Designing a nanobody against a YicC-like N-terminal domain-containing protein

A valine on one of the target's strands offers a nonpolar foothold in a site that also holds arginines, acidic residues and a small glycine-rich loop. The target is a YicC-like N-terminal domain-containing protein, possibly just one domain of it. All structures and binding changes here are computed, not measured.

Target: MAQSTRDQSGTLEVEGETYVWELRRQPRPVAGGGWEGVAVSLRHQDFKREAIVQFPPPLRPNGRPDVEKQKVDLDAVRNAVTAAIEAGWDPASRGKAVVFDVDAEGR

Starting nanobody: QVQLVESGGGLVQAGGSLRLSCAASGIDDPIDVMAWYRQDPGKQRALVARIGYFGSTYYDDSVKGRFTISRDNAKNTVHLQMNSLKPEDTAVYYCNAELWDGETQYWGQGTQVTVSS

A model of the two together, with the target as the first chain:
Amino acid sequence: MAQSTRDQSGTLEVEGETYVWELRRQPRPVAGGGWEGVAVSLRHQDFKREAIVQFPPPLRPNGRPDVEKQKVDLDAVRNAVTAAIEAGWDPASRGKAVVFDVDAEGR
Amino acid sequence: QVQLVESGGGLVQAGGSLRLSCAASGIDDPIDVMAWYRQDPGKQRALVARIGYFGSTYYDDSVKGRFTISRDNAKNTVHLQMNSLKPEDTAVYYCNAELWDGETQYWGQGTQVTVSS
Repeated sequence: MAQSTRDQSGTLEVEGETYVWELRRQPRPVAGGGWEGVAVSLRHQDFKREAIVQFPPPLRPNGRPDVEKQKVDLDAVRNAVTAAIEAGWDPASRGKAVVFDVDAEGR
Repeated sequence: QVQLVESGGGLVQAGGSLRLSCAASGIDDPIDVMAWYRQDPGKQRALVARIGYFGSTYYDDSVKGRFTISRDNAKNTVHLQMNSLKPEDTAVYYCNAELWDGETQYWGQGTQVTVSS
């Protein structure tokens, strides 16, 4: 069961901390073939350093990308916060955004 | 101000090698895709090679096995190692950077590659 939304941004709570998410990129075709999925930026509400998380493209039952659905899976975004921190994103640090690749569930 | 600066072009004999480099500055975010395009007189720019942030690559069929694209994410640089060059590789080569918003692209000024027979 997915917690999906058409919103372009919002907040999430993960282990008592509040994070802001923003949609950066819709699923799209890429040059040379294939597809890329949603990209979302994350930050802790009190800090500015972002993590950018790339999800795989959404698939239809036949295995082709479902380009007509541009919804954000909020459960996967919550998982992505934890995954980014475990991979070395420090929300309170300074610096350029850090980029992570996750699976469809945000892990 | 965003600036992409290519280098490494020039004149080379067929069978030779060149290494193109491109440095992006003025971009605060990590760059999603970096790529090399070429332009022949009277034609639109054509993709030669691209590389994603995590190292996935694409090459045009005409350059597979001869060209290698690479990038350094910390420096926002992309390189194109061009081996076994042929006269038909002669073109202006352009560096391209695409941001994570899926809309914003930047282009360099181009560098001439000329391969003599």

That valine is the target's Val99. Numbering runs sequentially along each chain, without an antibody scheme. Each trial changes the binder and is compared with the working design, the best so far.

Trial 1. What's the verdict on p.Pro30Tyr with p.Trp100Glu?

Result: Strongly unfavourable, with much weaker predicted binding. The binder's Pro30, in CDR1, rested on target Ala97 and Val99, and its Trp100, in CDR3, covered target Ala39, Ile52, Gln54 and Val99. The variant has no reliable pose. Charge probably suits this largely nonpolar patch poorly, though either change could be responsible.

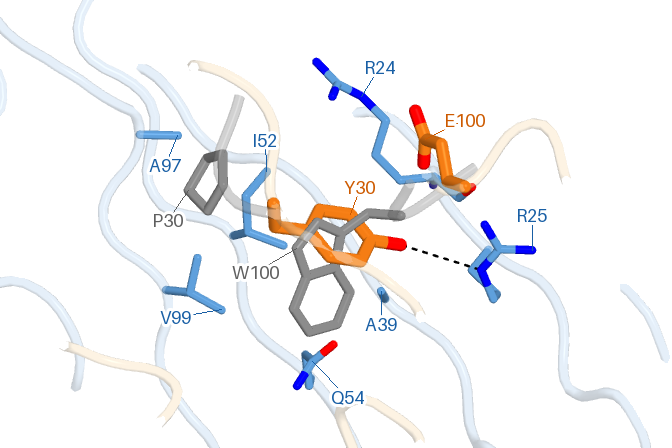
Changes p.Pro30Tyr and p.Trp100Glu near target Ile52, Ala97 and Val99, with old side chains gray, new ones orange and target residues blue. Only one of the repeated predictions is pictured each time, with dashes for its possible hydrogen bonds; the text follows the consensus of the predictions, so the two can differ.

Trial 2. Gain, loss or no change from p.Trp100Phe?

Result: A predicted gain. Phenylalanine gives up target Ala39 but keeps Ile52, Gln54 and Val99. The smaller aromatic ring may fit more comfortably, and it joins the working design.

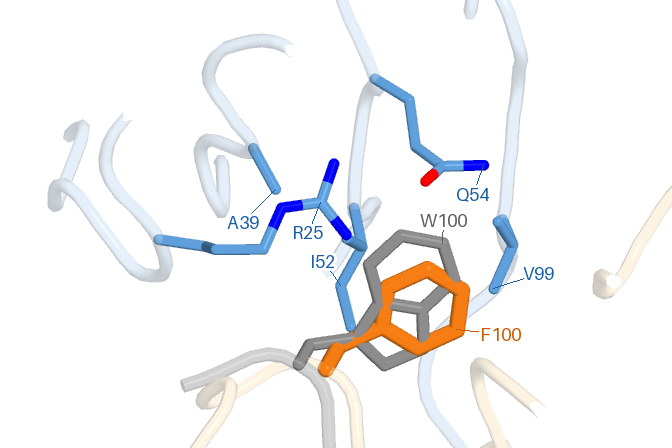
Change p.Trp100Phe with target Ala39, Ile52, Gln54 and Val99.

Trial 3. If p.Tyr53Asn were adopted, would it be worth keeping?

Result: No, predicted binding declines sharply. The binder's Tyr53, in CDR2, lay against target Val99; with asparagine, no dependable pose emerges. A short polar amide probably cannot replace the ring's cover.

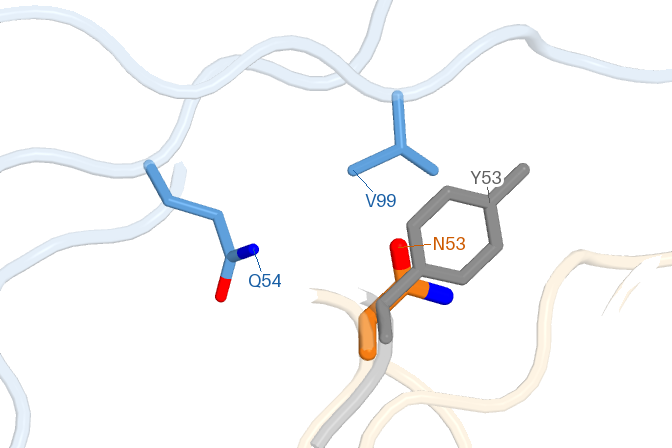
Change p.Tyr53Asn with target Gln54 and Val99.

Trial 4. Does p.Phe54Met leave binding unchanged?

Result: Yes, about unchanged in the prediction. The binder's Phe54, in CDR2, lay along target Val99, Phe100 and Asp101. Methionine keeps Val99 and Asp101, suggesting that a flexible nonpolar chain can serve. The working design retains phenylalanine.

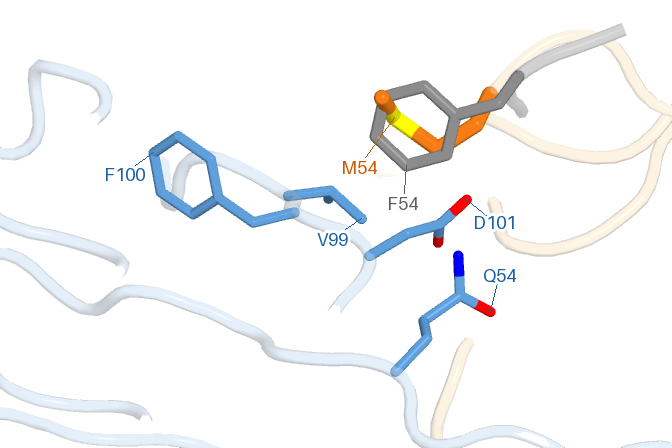
Change p.Phe54Met with target Val99, Phe100 and Asp101.

Trial 5. What's the verdict on p.Asp32Asn with p.Gly102Pro?

Result: Very favourable: predicted binding improves greatly. The binder's Asp32 formed salt bridges with target Arg25 and Arg28 but sat near the like-charged Glu36. Neutral asparagine hydrogen-bonds to Glu36 instead. In CDR3, proline trades glycine's backbone hydrogen bond to target Arg28 for packing against Arg25 and Arg28.

Relieving repulsion may explain the gain, although the binder's Glu98 now lies near target Glu36 and neither change is tested alone. Both are carried forward.

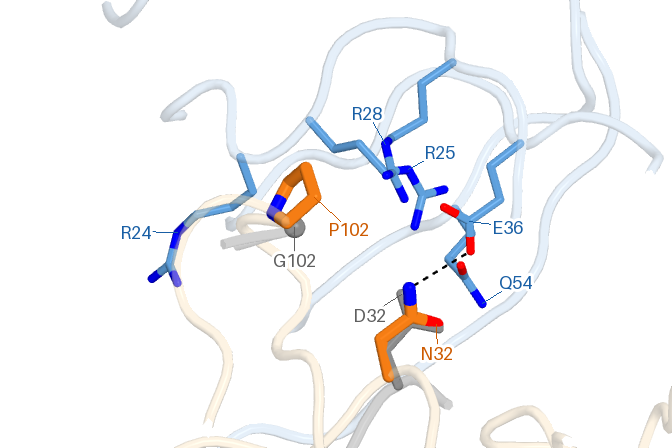
Changes p.Asp32Asn and p.Gly102Pro with target Arg25, Arg28 and Glu36.

Trial 6. Gain, loss or no change from p.Pro30Asp?

Result: A large predicted loss. The binder's Pro30 nestled against target Ile52, Ala97 and Val99, and the aspartate variant cannot be placed with confidence. It probably brings charge into a greasy spot while loosening the loop.

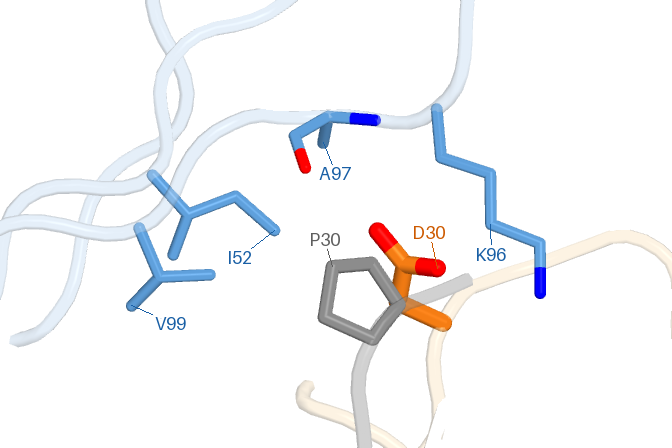
Change p.Pro30Asp with target Ile52, Ala97 and Val99.

Trial 7. Would p.Asp29Ser with p.Phe100Leu be worth keeping?

Result: No, modelled binding falls steeply. The binder's Asp29 only grazed target Arg24, and serine makes no lasting contact. The nanobody adopts a different pose, with position 100 leaving target Ile52, Gln54 and Val99 for Ser93 and Arg94. Losing the ring may have unseated it.

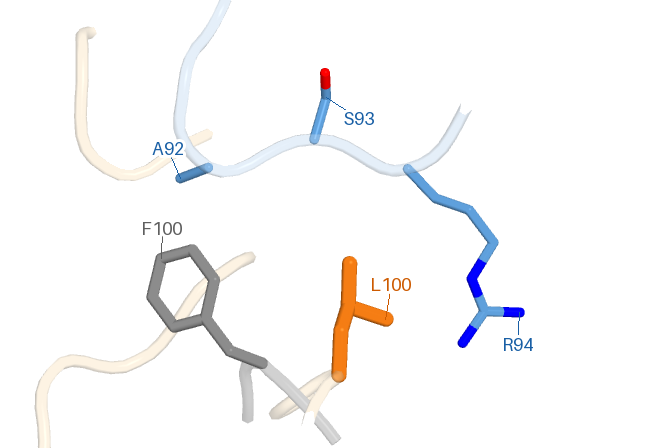
Change p.Phe100Leu near target Ser93 and Arg94, with the old binder laid onto the new pose.

Trial 8. Does p.Tyr53Leu with p.Tyr58Arg leave binding unchanged?

Result: No, predicted binding goes far down. These CDR2 tyrosines lay on target Val99 and Gly32 respectively, and without them the pose is uncertain. Glycine exposes backbone that a flat ring can cover well, but the two losses cannot be separated.

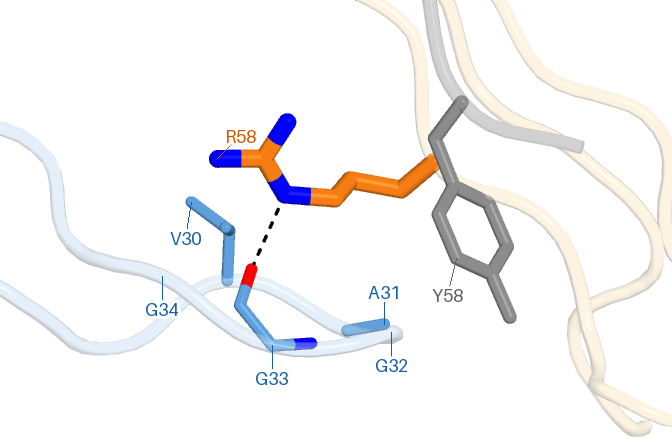
Change p.Tyr58Arg with target Ala31, Gly32 and Gly33.

Trial 9. What's the verdict on p.Phe100Leu alone?

Result: Strongly unfavourable for predicted binding. Phenylalanine spanned target Ile52, Gln54 and Val99, whereas leucine yields no trustworthy pose. This change could therefore account for trial 7 by itself. Being nonpolar is apparently insufficient here; a broad, flat face seems to matter.

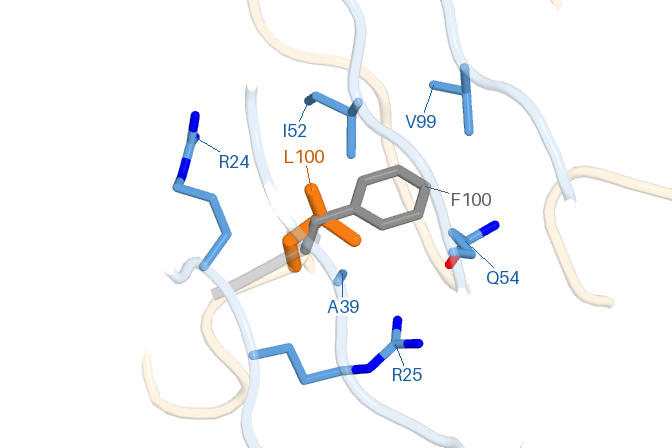
Change p.Phe100Leu with target Ile52, Gln54 and Val99.

Trial 10. Gain, loss or no change from p.Val33Ile?

Result: A computed gain. The binder's Val33, in CDR1, just brushed target Glu36, and isoleucine also reaches Arg28 and Val30 lightly. The extra carbon may fill a small gap, though such faint contacts explain little. Isoleucine enters the working design.

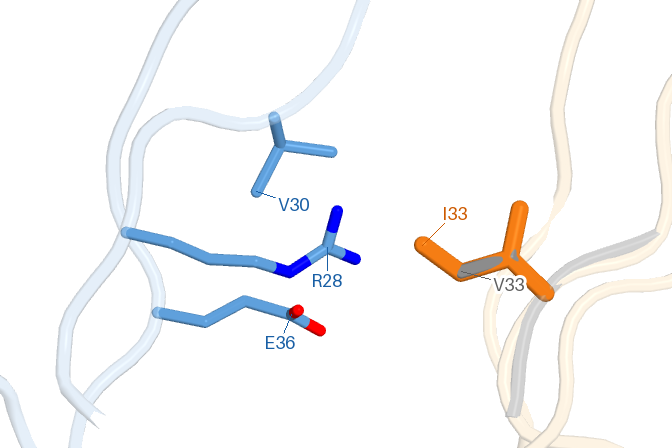
Change p.Val33Ile with target Arg28, Val30 and Glu36.

Trial 11. If p.Phe54Gly and p.Pro102Asn were adopted, would they be worth keeping?

Result: No, predicted binding declines heavily. Glycine abandons the ring's contacts with target Val99, Phe100 and Asp101. Asparagine only skims target Arg24, Arg25, Gln26 and Arg28, where proline sat against Arg25 and Arg28. Lost packing at either position probably outweighs the binder's Glu98 no longer lying near target Glu36.

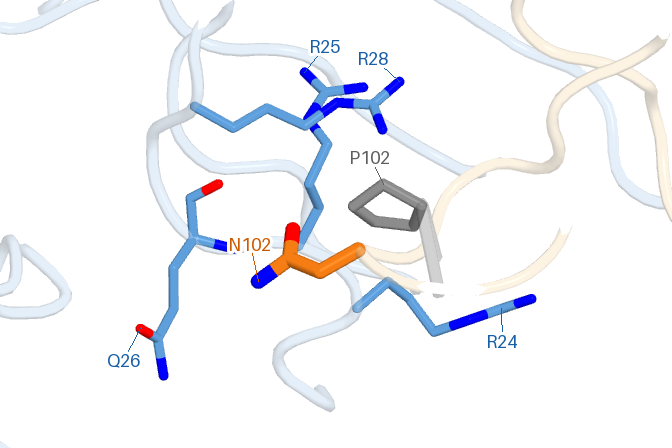
Change p.Pro102Asn with target Arg24, Arg25, Gln26 and Arg28.

Trial 12. Does p.Phe100Trp with p.Glu103Asp leave binding unchanged?

Result: No, modelled binding goes down. Tryptophan keeps target Ile52, Gln54 and Val99 and adds Arg25, but the binder's Pro30 loses target Ile52. Neither acid at binder position 103 makes steady contact. Crowding by the larger ring would agree with trial 2, though aspartate may contribute.

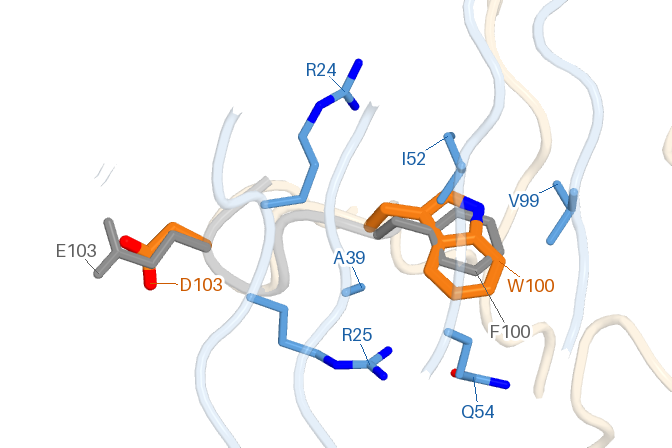
Changes p.Phe100Trp and p.Glu103Asp with target Arg25, Ile52, Gln54 and Val99.

Trial 13. What's the verdict on p.Gly52Met with p.Pro102Gly?

Result: Favourable: predicted binding improves. The binder's Gly52, in CDR2, had no stable contact. Methionine reaches target Val30 and Glu36, while the binder's Arg50 leaves Val30. Restoring Gly102 exchanges proline's packing on target Arg25 and Arg28 for the backbone hydrogen bond to Arg28. Either the filled space or the recovered bond could help, and both changes are kept.

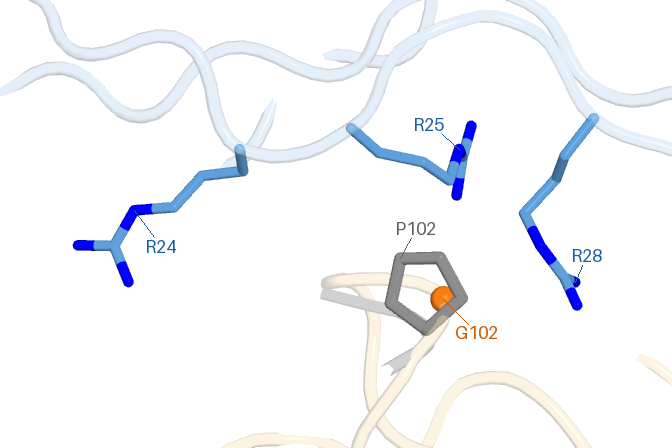
Change p.Pro102Gly with target Arg24, Arg25 and Arg28.

Trial 14. Gain, loss or no change from p.Ile33Lys with p.Phe54Leu?

Result: A large predicted loss. Lysine swaps isoleucine's faint touch on target Val30 for one on Ala31. Leucine merely grazes target Gln54 and Asp101, where phenylalanine lay on Val99 and Asp101. Branched leucine may lack methionine's reach, or the added charge may be at fault.

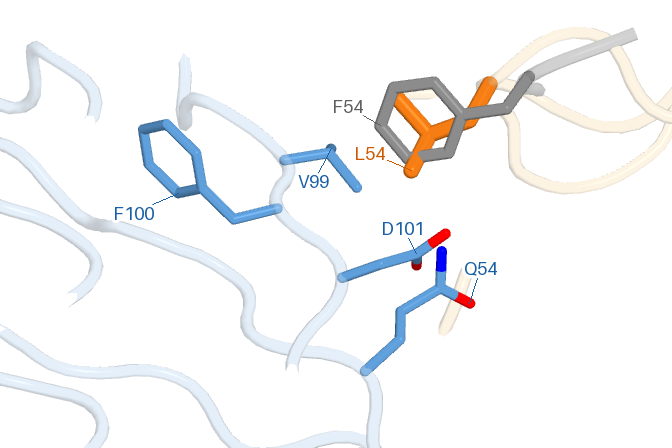
Change p.Phe54Leu with target Gln54, Val99 and Asp101.

Trial 15. Would p.Glu98Leu with p.Gly102Phe be worth keeping?

Result: No, computed binding drops sharply. Both CDR3 residues held target Arg28, Glu98 by a salt bridge and Gly102 through its backbone. No convincing pose remains. Leucine removes a charge near target Glu36 but cannot form the bridge, and phenylalanine may crowd the loop.

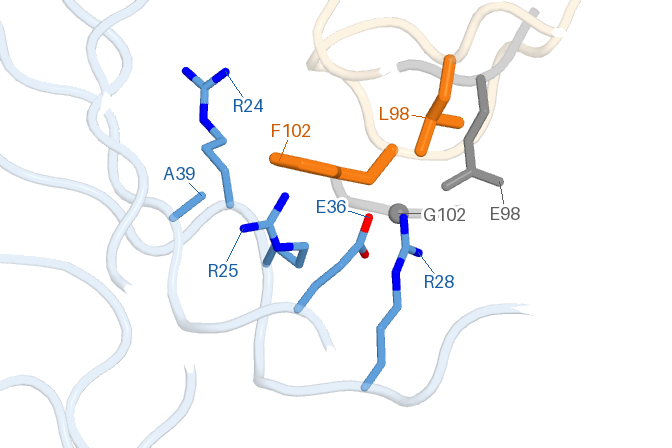
Changes p.Glu98Leu and p.Gly102Phe with target Arg25, Arg28 and Glu36.

Trial 16. Does p.Asn32Tyr with p.Tyr58Leu leave binding unchanged?

Result: No, predicted binding goes down a long way. The binder's Asn32 hydrogen-bonded to target Glu36, and its Tyr58 covered target Gly32. The variant's placement is unreliable, perhaps from excess bulk at position 32, the missing ring at 58, or both.

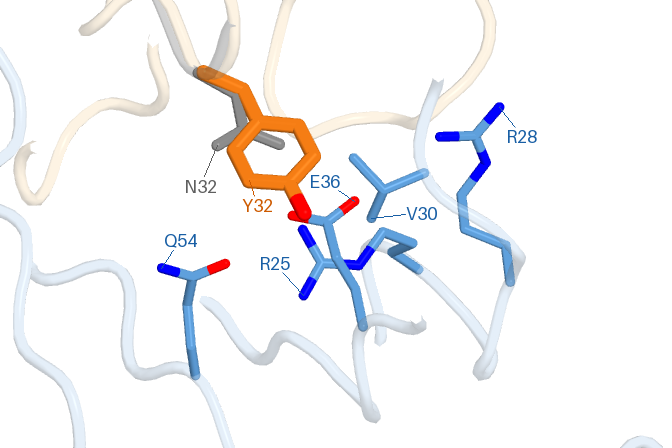
Change p.Asn32Tyr near target Arg28 and Glu36, with the variant laid onto the earlier design's pose.

Trial 17. What's the verdict on p.Phe54Arg with p.Gly102Ile?

Result: Strongly unfavourable, with much weaker predicted binding. Arginine replaces phenylalanine's packing with a salt bridge to target Asp101 and a hydrogen bond to Val99's backbone. Isoleucine leans on target Arg25 and Arg28 in place of glycine's hydrogen bond, and the binder's Glu98 is no longer near target Glu36. These attractive-looking contacts leave the loss unexplained, though exposed polar bonds may repay little of the lost nonpolar cover.

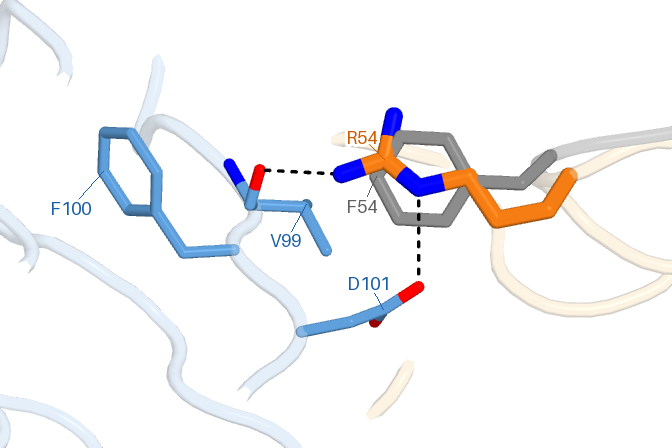
Change p.Phe54Arg with target Val99, Phe100 and Asp101.

Trial 18. Gain, loss or no change from p.Tyr53Gln?

Result: A predicted loss. Glutamine only brushes target Val99, which tyrosine covered. Its extra length may explain why it costs less than asparagine did, but neither amide matches the ring.

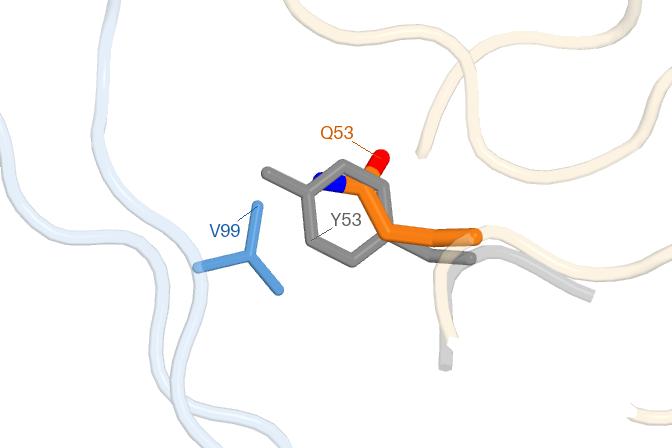
Change p.Tyr53Gln with target Val99.

The best design overall comes from trial 13 and carries p.Asp32Asn, p.Val33Ile, p.Gly52Met and p.Trp100Phe. Its modelled interface is confident, and it is predicted to bind far better than the starting nanobody.

Final nanobody: QVQLVESGGGLVQAGGSLRLSCAASGIDDPINIMAWYRQDPGKQRALVARIMYFGSTYYDDSVKGRFTISRDNAKNTVHLQMNSLKPEDTAVYYCNAELFDGETQYWGQGTQVTVSS

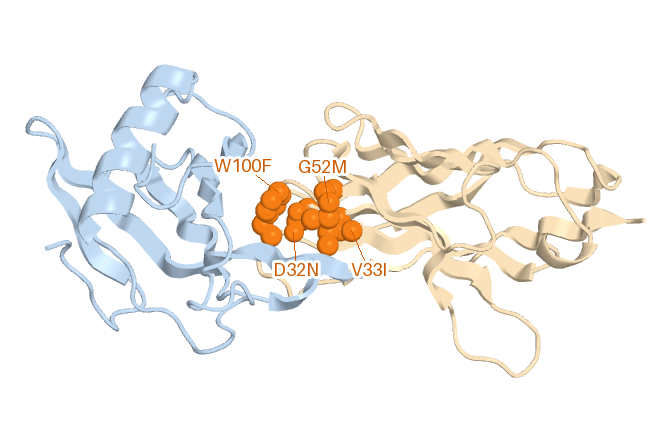
The final complex, with the target pale blue, the binder pale orange and side chains that differ from the start as orange spheres.

The predictions favor a nonpolar cluster around target Val99 and Ile52, supplied by the binder's Pro30, Tyr53, Phe54 and Phe100. Position 100 does best with phenylalanine, ahead of tryptophan and far ahead of leucine. Position 53 prefers its ring to an amide, while 54 accepts phenylalanine or methionine.

Around target Arg28 and Glu36, the favored arrangement is the binder's neutral Asn32 bonding to Glu36, with its Glu98 and Gly102 backbone holding Arg28. Its Ile33 and Met52 add nonpolar bulk near target Val30, while Leu47, Arg50 and Tyr58 meet the target loop from Ala31 to Gly33. Apart from Ile33, these residues are never tested singly.

The predictions argue against putting charge or small polar groups into the Val99 cluster and, less certainly, against an acid at binder position 32 or a bulky side chain at 102.